The target, a 14 kDa phosphohistidine phosphatase from Prymnesiophyceae: MSVSPSLFESARAVDIDVGVFKYVLINMSDNRTLRARKLVRGYNGCEFHADVLSLATTRLVDPNITLNCVGGGRINHDAEHKKIHIYGYSQGFGRADHASATELCREAFGADYTLTWSDEGY

The starting design, an 88-residue minibinder: EEDEEDEEDDLMELVLELLYLNISRRSENPEEAIERYEEARERIKEKFRNRDPDSLIVVDNRGNRVTVRDFRERRRQDPDVPIVAIIV

This is the structural model for those sequences.
């Protein structure tokens, strides 16, 4: 019997727009193996962190996957100058572990990006 | 110093984010949660547009009816204070 790769394995670790936008850090669990990983999601046009989570969830629907939001913040992604700054918090979801989100972005965007984070701001 | 409009946006965000968590917990699947959130999102935005946010009431874990604004201030001091219900 052939089983297609689950979304757990194929989902991008980081899926963010360019510009300044709210982001959420998501814990994604694979219901078959009980493994977990973190995802960074942030999109222009989302007014609230719940909007970000809702949109990200529509792109991550899979019966074998459980998603839990583990905080949020804001990302300033200046693609022209290859800079990402991660900061702030979500009023309802709390402050994400920005160091973890930054590390995921470092892996996704490569060595020519300048990556910083702060627990300050909103 | 925070503008009054910025404070209303912060209150709305808190309400919607906590509502999402409650909806998600009570829904059978993610698609249902998304639908319920979108409907609730528009309803809450309309209420903020049409009335003073201080008229929005929550019930805290001790059964007290408090404004959303007072609840947010309490939550800043004790982040574990749960929302039990939101009353219009």
């Amino acid at each position: 019997m052939s089983v297609s790769p689950s979304l757990f394995e194929s989902a991008r670790a980081v899926d963010i727009d360019v510009g300044v936008f709210k982001y959420v850090l998501i814990n994604m669990s694979d219901n078959r193996t009980l493994r977990a990983r973190k995802l960074v999601r942030g999109y222009n046009g989302c007014e609230f962190h719940a909007d970000v989570l809702s949109l990200a969830t529509t792109r991550l629907v899979d019966p074998n996957i459980t998603l839990n939001c583990v905080g949020g913040g804001r990302i300033n992604h200046d693609a022209e100058h290859k800079k990402i700054h991660i900061y702030g918090y979500s009023q309802g979801f709390g402050r994400a572990d920005h160091a973890s989100a930054t590390e995921l972005c470092r892996e996704a965007f490569g060595a020519d990006y300048t990556l910083t984070w702060s627990d300050e701001g909103y | 110093e925070e503008d009054e409009e910025d404070e209303e946006d912060d209150l709305m965000e808190l309400v919607l984010e906590l509502l999402y968590l409650n909806i998600s917990r009570r829904s059978e699947n993610p698609e249902e949660a998304i639908e319920r959130y979108e409907e609730a999102r528009e309803r809450i935005k309309e209420k903020f547009r049409n009335r003073d946010p201080d008229s929005l009431i929550v019930v805290d874990n001790r059964g007290n009816r408090v404004t959303v604004r007072d609840f947010r201030e309490r939550r800043r001091q004790d982040p574990d204070v749960p929302i039990v219900a939101i009353i219009v």

The site comprises a target helix bearing H49, A50, D51, S54 and T57, strand residues including K22 and L67, and loops carrying E47, F48 and the stretch from Y89 to R95. The binder's first helix lies against target F48, H49 and Q91 to F93, while its second follows the target helix. All structures and outcomes here are computed predictions, untested by experiment. Every replacement is in the binder.

## Mutant 1: positions 12 and 72

Replacing M with F at position 12 and R with N at 72 gives a mutant predicted to bind more weakly than the start. Binder M12 rests on target F48, whereas R72 only grazes target Q91. A rigid ring may fit less well than flexible methionine, but the mutant has no reliable pose to confirm this.

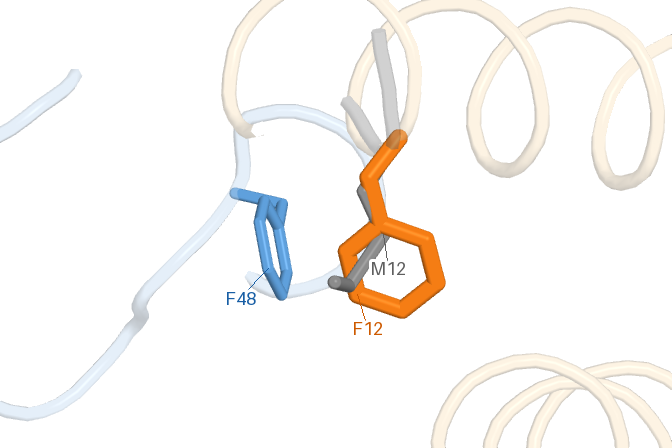
M to F at binder position 12 beside target F48, with the old side chain gray, the new one orange and target residues blue. Dashes in these pictures mark polar contacts in a single prediction; the text counts only contacts that most of the models share.

## Mutant 2: positions 38 and 41

With E to D at position 38 and R to A at 41, the design is far inferior by the score, and its placement is uncertain. Binder E38 hardly reaches target S54, but R41 forms salt bridges with target E47 and D51. Alanine cannot pair with these acids, making it the likelier cause.

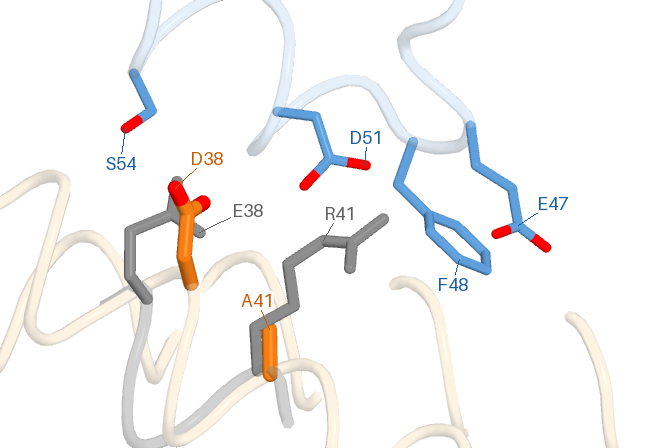
E to D at 38 and R to A at 41, with target E47, F48, D51 and S54.

## Mutant 3: positions 37 and 45

The combination of Y to F at position 37 and K to R at 45 is predicted to bind much more weakly. Phenylalanine lacks the hydroxyl through which binder Y37 bonds to target D51. Arginine keeps the charge that pairs K45 with target E47, but alters its shape. No dependable pose emerges, and either change could be responsible.

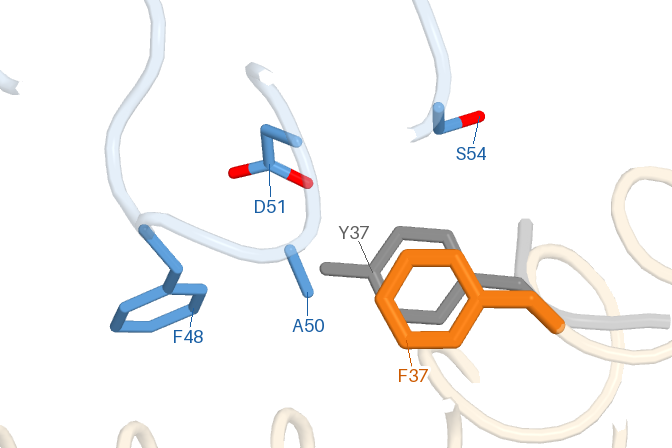
Y to F at 37, with target F48, A50, D51 and S54.

## Mutant 4: positions 13 and 14

Changing E to I at position 13 and L to Q at 14 leaves the design far inferior by the score, again without a trustworthy pose. Binder E13 pairs with target K22 and hydrogen-bonds to H49 and Y122, which an isoleucine side chain cannot do. Glutamine may also disturb the packing of binder L14 on target Q91.

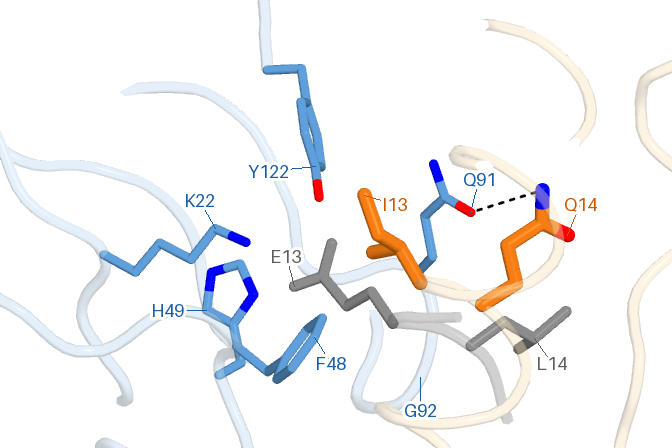
E to I at 13 and L to Q at 14, with target K22, H49, Q91 and neighbours.

## Mutant 5: positions 24 and 30

A mutant carrying S to Q at position 24 and P to Q at 30 is predicted to bind more tightly. Binder S24 has no stable contact, but the longer Q24 hydrogen-bonds to the backbone of target L67. Q30 packs against target T57, which proline only brushes, and binder R75 gains bonds to the backbone of target Q91 and G92. Added reach plausibly helps, and both glutamines enter the running best.

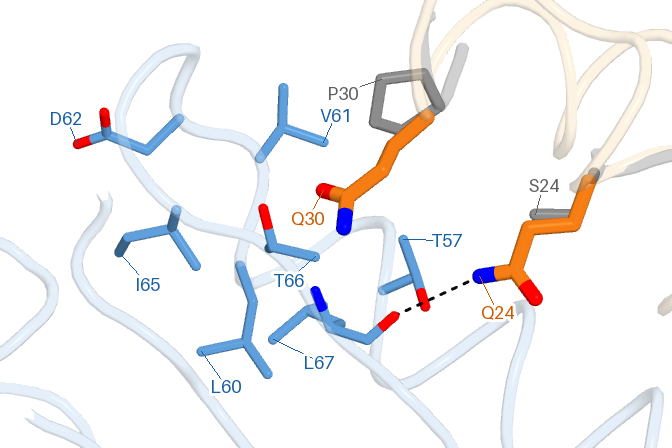
S to Q at 24 and P to Q at 30, with target T57, V61, L67 and neighbours.

## Mutant 6: positions 21 and 41

Next, L to T at position 21 and R to H at 41 prove inferior to the running best by the score. The smaller threonine nearly loses target F93. Histidine, shorter than arginine and mostly neutral, forms neither salt bridge to target E47 and D51. New backbone bonds elsewhere apparently do not compensate.

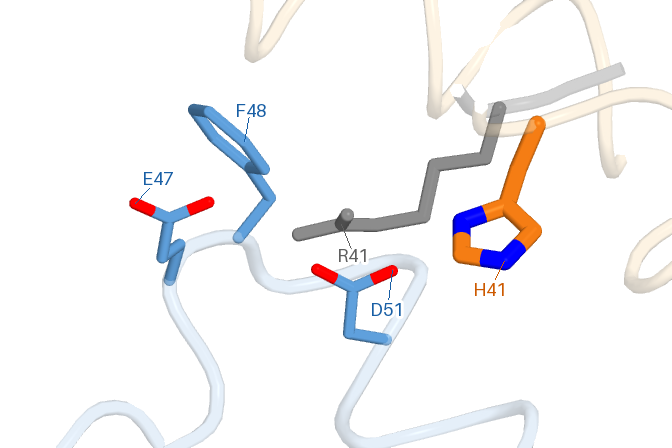
R to H at 41, with target E47, F48 and D51.

## Mutant 7: positions 13 and 18

Weaker binding is predicted for E to H at position 13 with L to T at 18. Binder H13 hydrogen-bonds to target K22, but the salt bridge and the bonds to H49 and Y122 disappear. Position 18 loses only a glancing contact with target G92, so the missing charge is the more likely explanation.

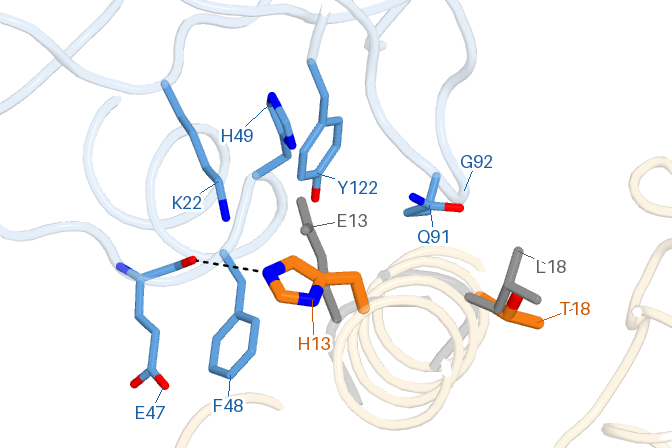
E to H at 13 and L to T at 18, with target K22, H49, G92, Y122 and neighbours.

## Mutant 8: positions 17 and 18

The pairing of E to Q at position 17 and L to M at 18 is far inferior by the score. Binder Q17 still bonds to target S90 and G92, and adds F93, but loses glutamate's contacts with H49, A50 and Q91. M18, like leucine, just skims target G92. The amide may suit this cluster of hydrogen-bond donors poorly while retaining glutamate's bulk.

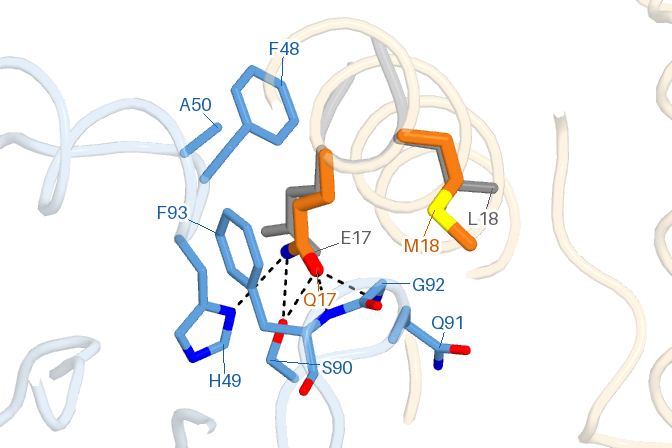
E to Q at 17 and L to M at 18, with target H49, A50 and S90 to F93.

## Mutant 9: positions 14 and 17

With L to V at position 14 and E to S at 17, the design is predicted to bind more tightly, and both replacements are kept. Binder V14 still packs on target Q91. S17 gives up all of glutamate's hydrogen bonds but stays against target G92 and F93, while binder D10 and Y20 gain bonds to target Y122 and T57, respectively. Perhaps a small residue avoids the cost of burying a charge and lets the helix settle.

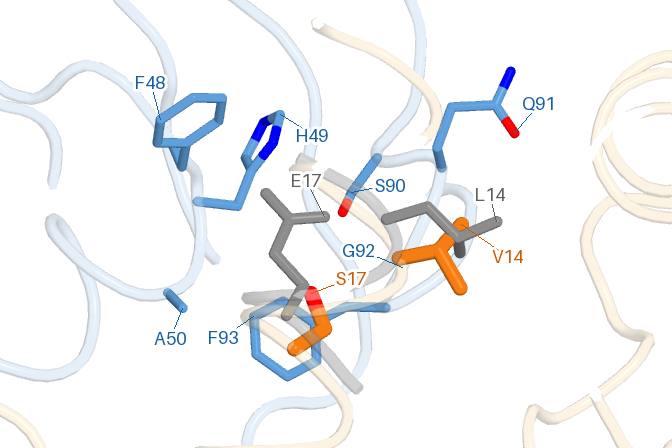
L to V at 14 and E to S at 17, with target H49, A50 and S90 to F93.

## Mutant 10: positions 13 and 20

Introducing E to D at position 13 and Y to F at 20 leaves the score essentially unchanged, so the running best stands. Binder D13 preserves the salt bridge to target K22 and the bonds to H49. F20 loses the bond to target T57 but still covers L53 and S54, suggesting that the hydroxyl is dispensable.

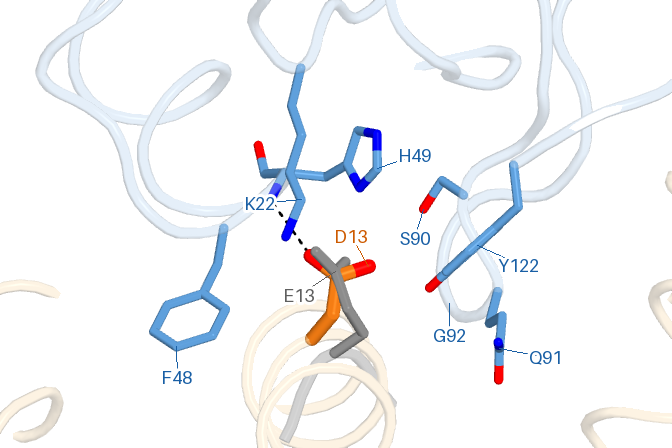
E to D at 13, with target K22, H49, Q91 and neighbours.

## Mutant 11: positions 17 and 38

Predicted binding hardly moves with S to A at position 17 and E to K at 38, and neither is kept. Alanine sits on target G92 and F93 as serine does. Position 38 remains at the fringe near target S54, which may explain why it tolerates a charge reversal.

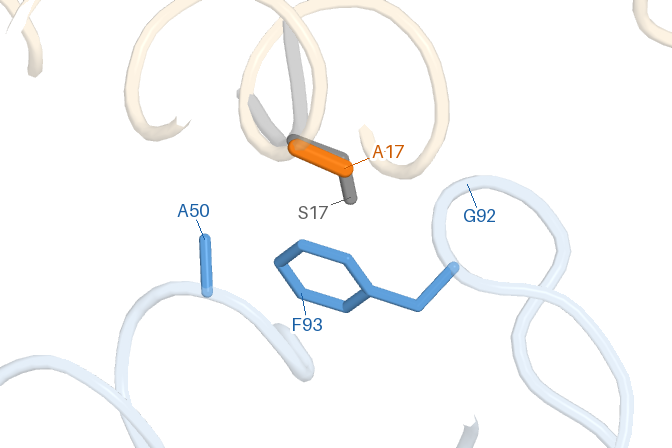
S to A at 17, with target A50, G92 and F93.

## Mutant 12: positions 20 and 41

A mutant with Y to L at position 20 and R to F at 41 is predicted to bind more weakly. Binder L20 keeps the packing on target L53 and S54 but cannot bond to T57. F41 sets a nonpolar ring against target D51 in place of a salt bridge, probably a poor exchange. Binder Q24 and K45 also lose their links to target L67 and E47.

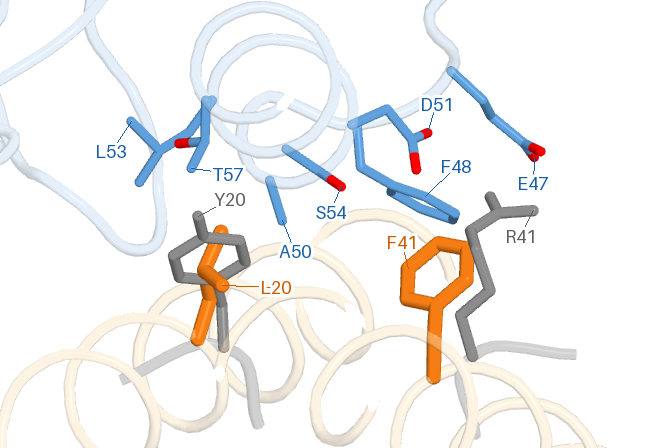
Y to L at 20 and R to F at 41, with target D51, L53, S54, T57 and neighbours.

## Mutant 13: positions 13 and 75

Together, E to L at position 13 and R to Y at 75 are far inferior by the score, and no convincing pose results. Leucine removes the charge facing target K22. Tyrosine displaces an arginine, on the binder's third helix, that bonds to the backbone of target Q91 and G92. Both losses may contribute.

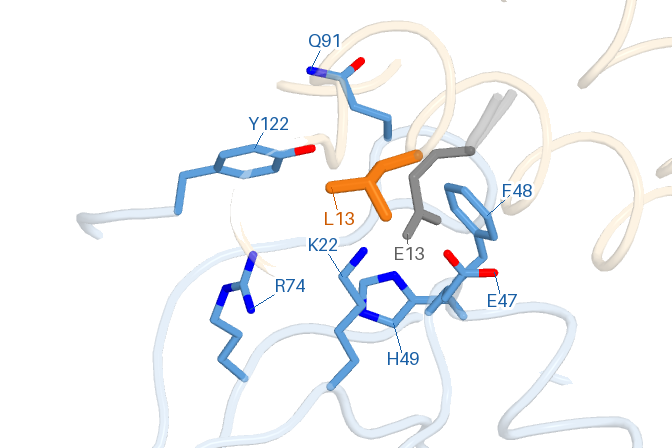
E to L at 13, laid onto the earlier design's pose, with target K22, H49, Q91 and neighbours.

## Mutant 14: positions 13 and 14

Tighter binding is predicted for E to D at position 13 with V to L at 14, which become part of the running best. Binder D13 retains target K22 and H49 and adds a bond to the backbone of Q91, on which the restored L14 packs. Leucine also favors helices more than valine does. Since D13 brings no gain alongside F20 in mutant 10, the benefit may depend on the combination.

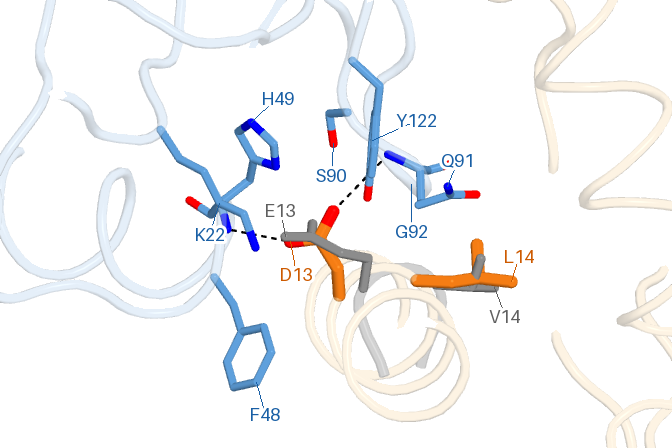
E to D at 13 and V to L at 14, with target K22, H49, Q91 and neighbours.

## Mutant 15: positions 17 and 38

The design with S to A at position 17 and E to M at 38 is level with the running best by the score, and is set aside. Alanine again preserves the packing on target G92 and F93. Methionine loses the bond that binder E38 now makes to target S54, and the D13 salt bridge to target K22 lapses. The contacts do not explain why this costs so little.

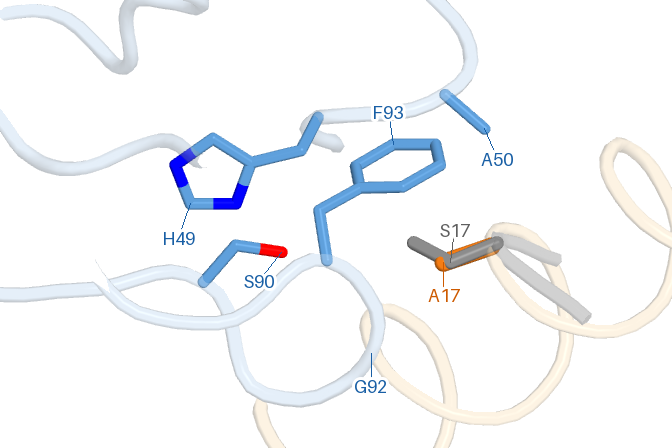
S to A at 17, with target H49, A50, S90, G92 and F93.

## Mutant 16: positions 9 and 17

Combining D to N at position 9 with S to A at 17 makes no appreciable difference to predicted binding, so the running best stays. Either residue at 9 merely grazes target F48, and binder A17 keeps serine's contacts. Small size seems to matter more at 17 than a hydroxyl does.

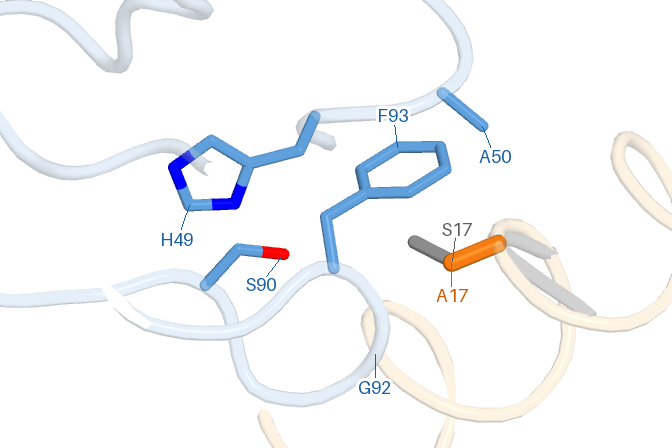
S to A at 17, beside target G92, F93 and neighbours.

## Mutant 17: positions 37 and 41

Replacing Y with T at position 37 and R with L at 41 is predicted to weaken binding greatly. Threonine scarcely reaches target S54 and loses tyrosine's bond to D51, while leucine trades the D51 salt bridge for packing on target A50. Binder K45 now pairs with target D51, apparently an inadequate substitute, and binder D13 loses target K22.

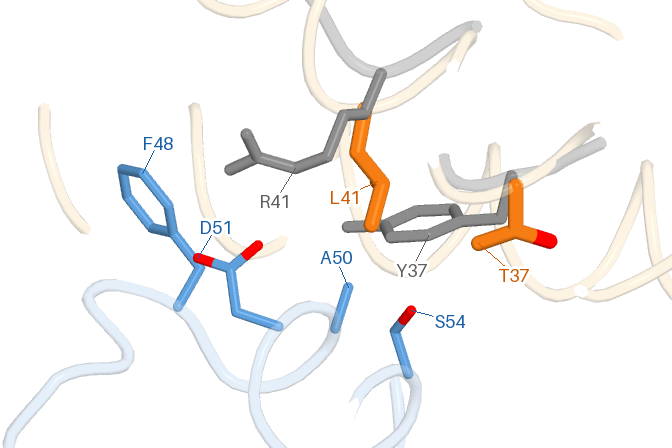
Y to T at 37 and R to L at 41, with target F48, A50, D51 and S54.

## The overall best

Mutant 14 is the best design: EEDEEDEEDDLMDLVLSLLYLNIQRRSENQEEAIERYEEARERIKEKFRNRDPDSLIVVDNRGNRVTVRDFRERRRQDPDVPIVAIIV

It differs from the start by D13, S17, Q24 and Q30, has a confidently modelled interface, and is predicted to bind far more tightly.

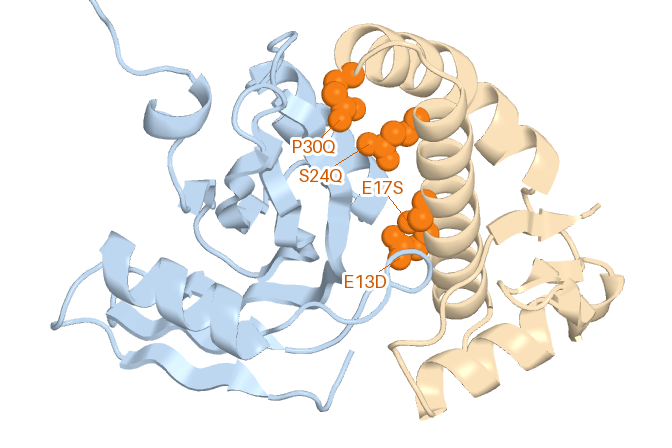
The final complex, target pale blue and binder pale orange, with side chains that differ from the start as orange spheres.

Because replacements come in pairs, the lessons for single positions are inferences. The predictions favor an acid at binder position 13, facing target K22 and H49, and serine or alanine at 17, against target G92 and F93. They favor Y37 and R41 together at target D51, and glutamines at 24 and 30 reaching the backbone of target L67.

The supporting packing comes from binder M12 on target F48, L14 on Q91, an aromatic residue at 20 on L53 and S54, and L21 on F93, with binder R75 holding the target's Q91 loop. Binder positions 9 and 38 appear tolerant. The predictions argue against removing the charge at 13 or 41, placing glutamine at 17, or giving up the tyrosine at 37.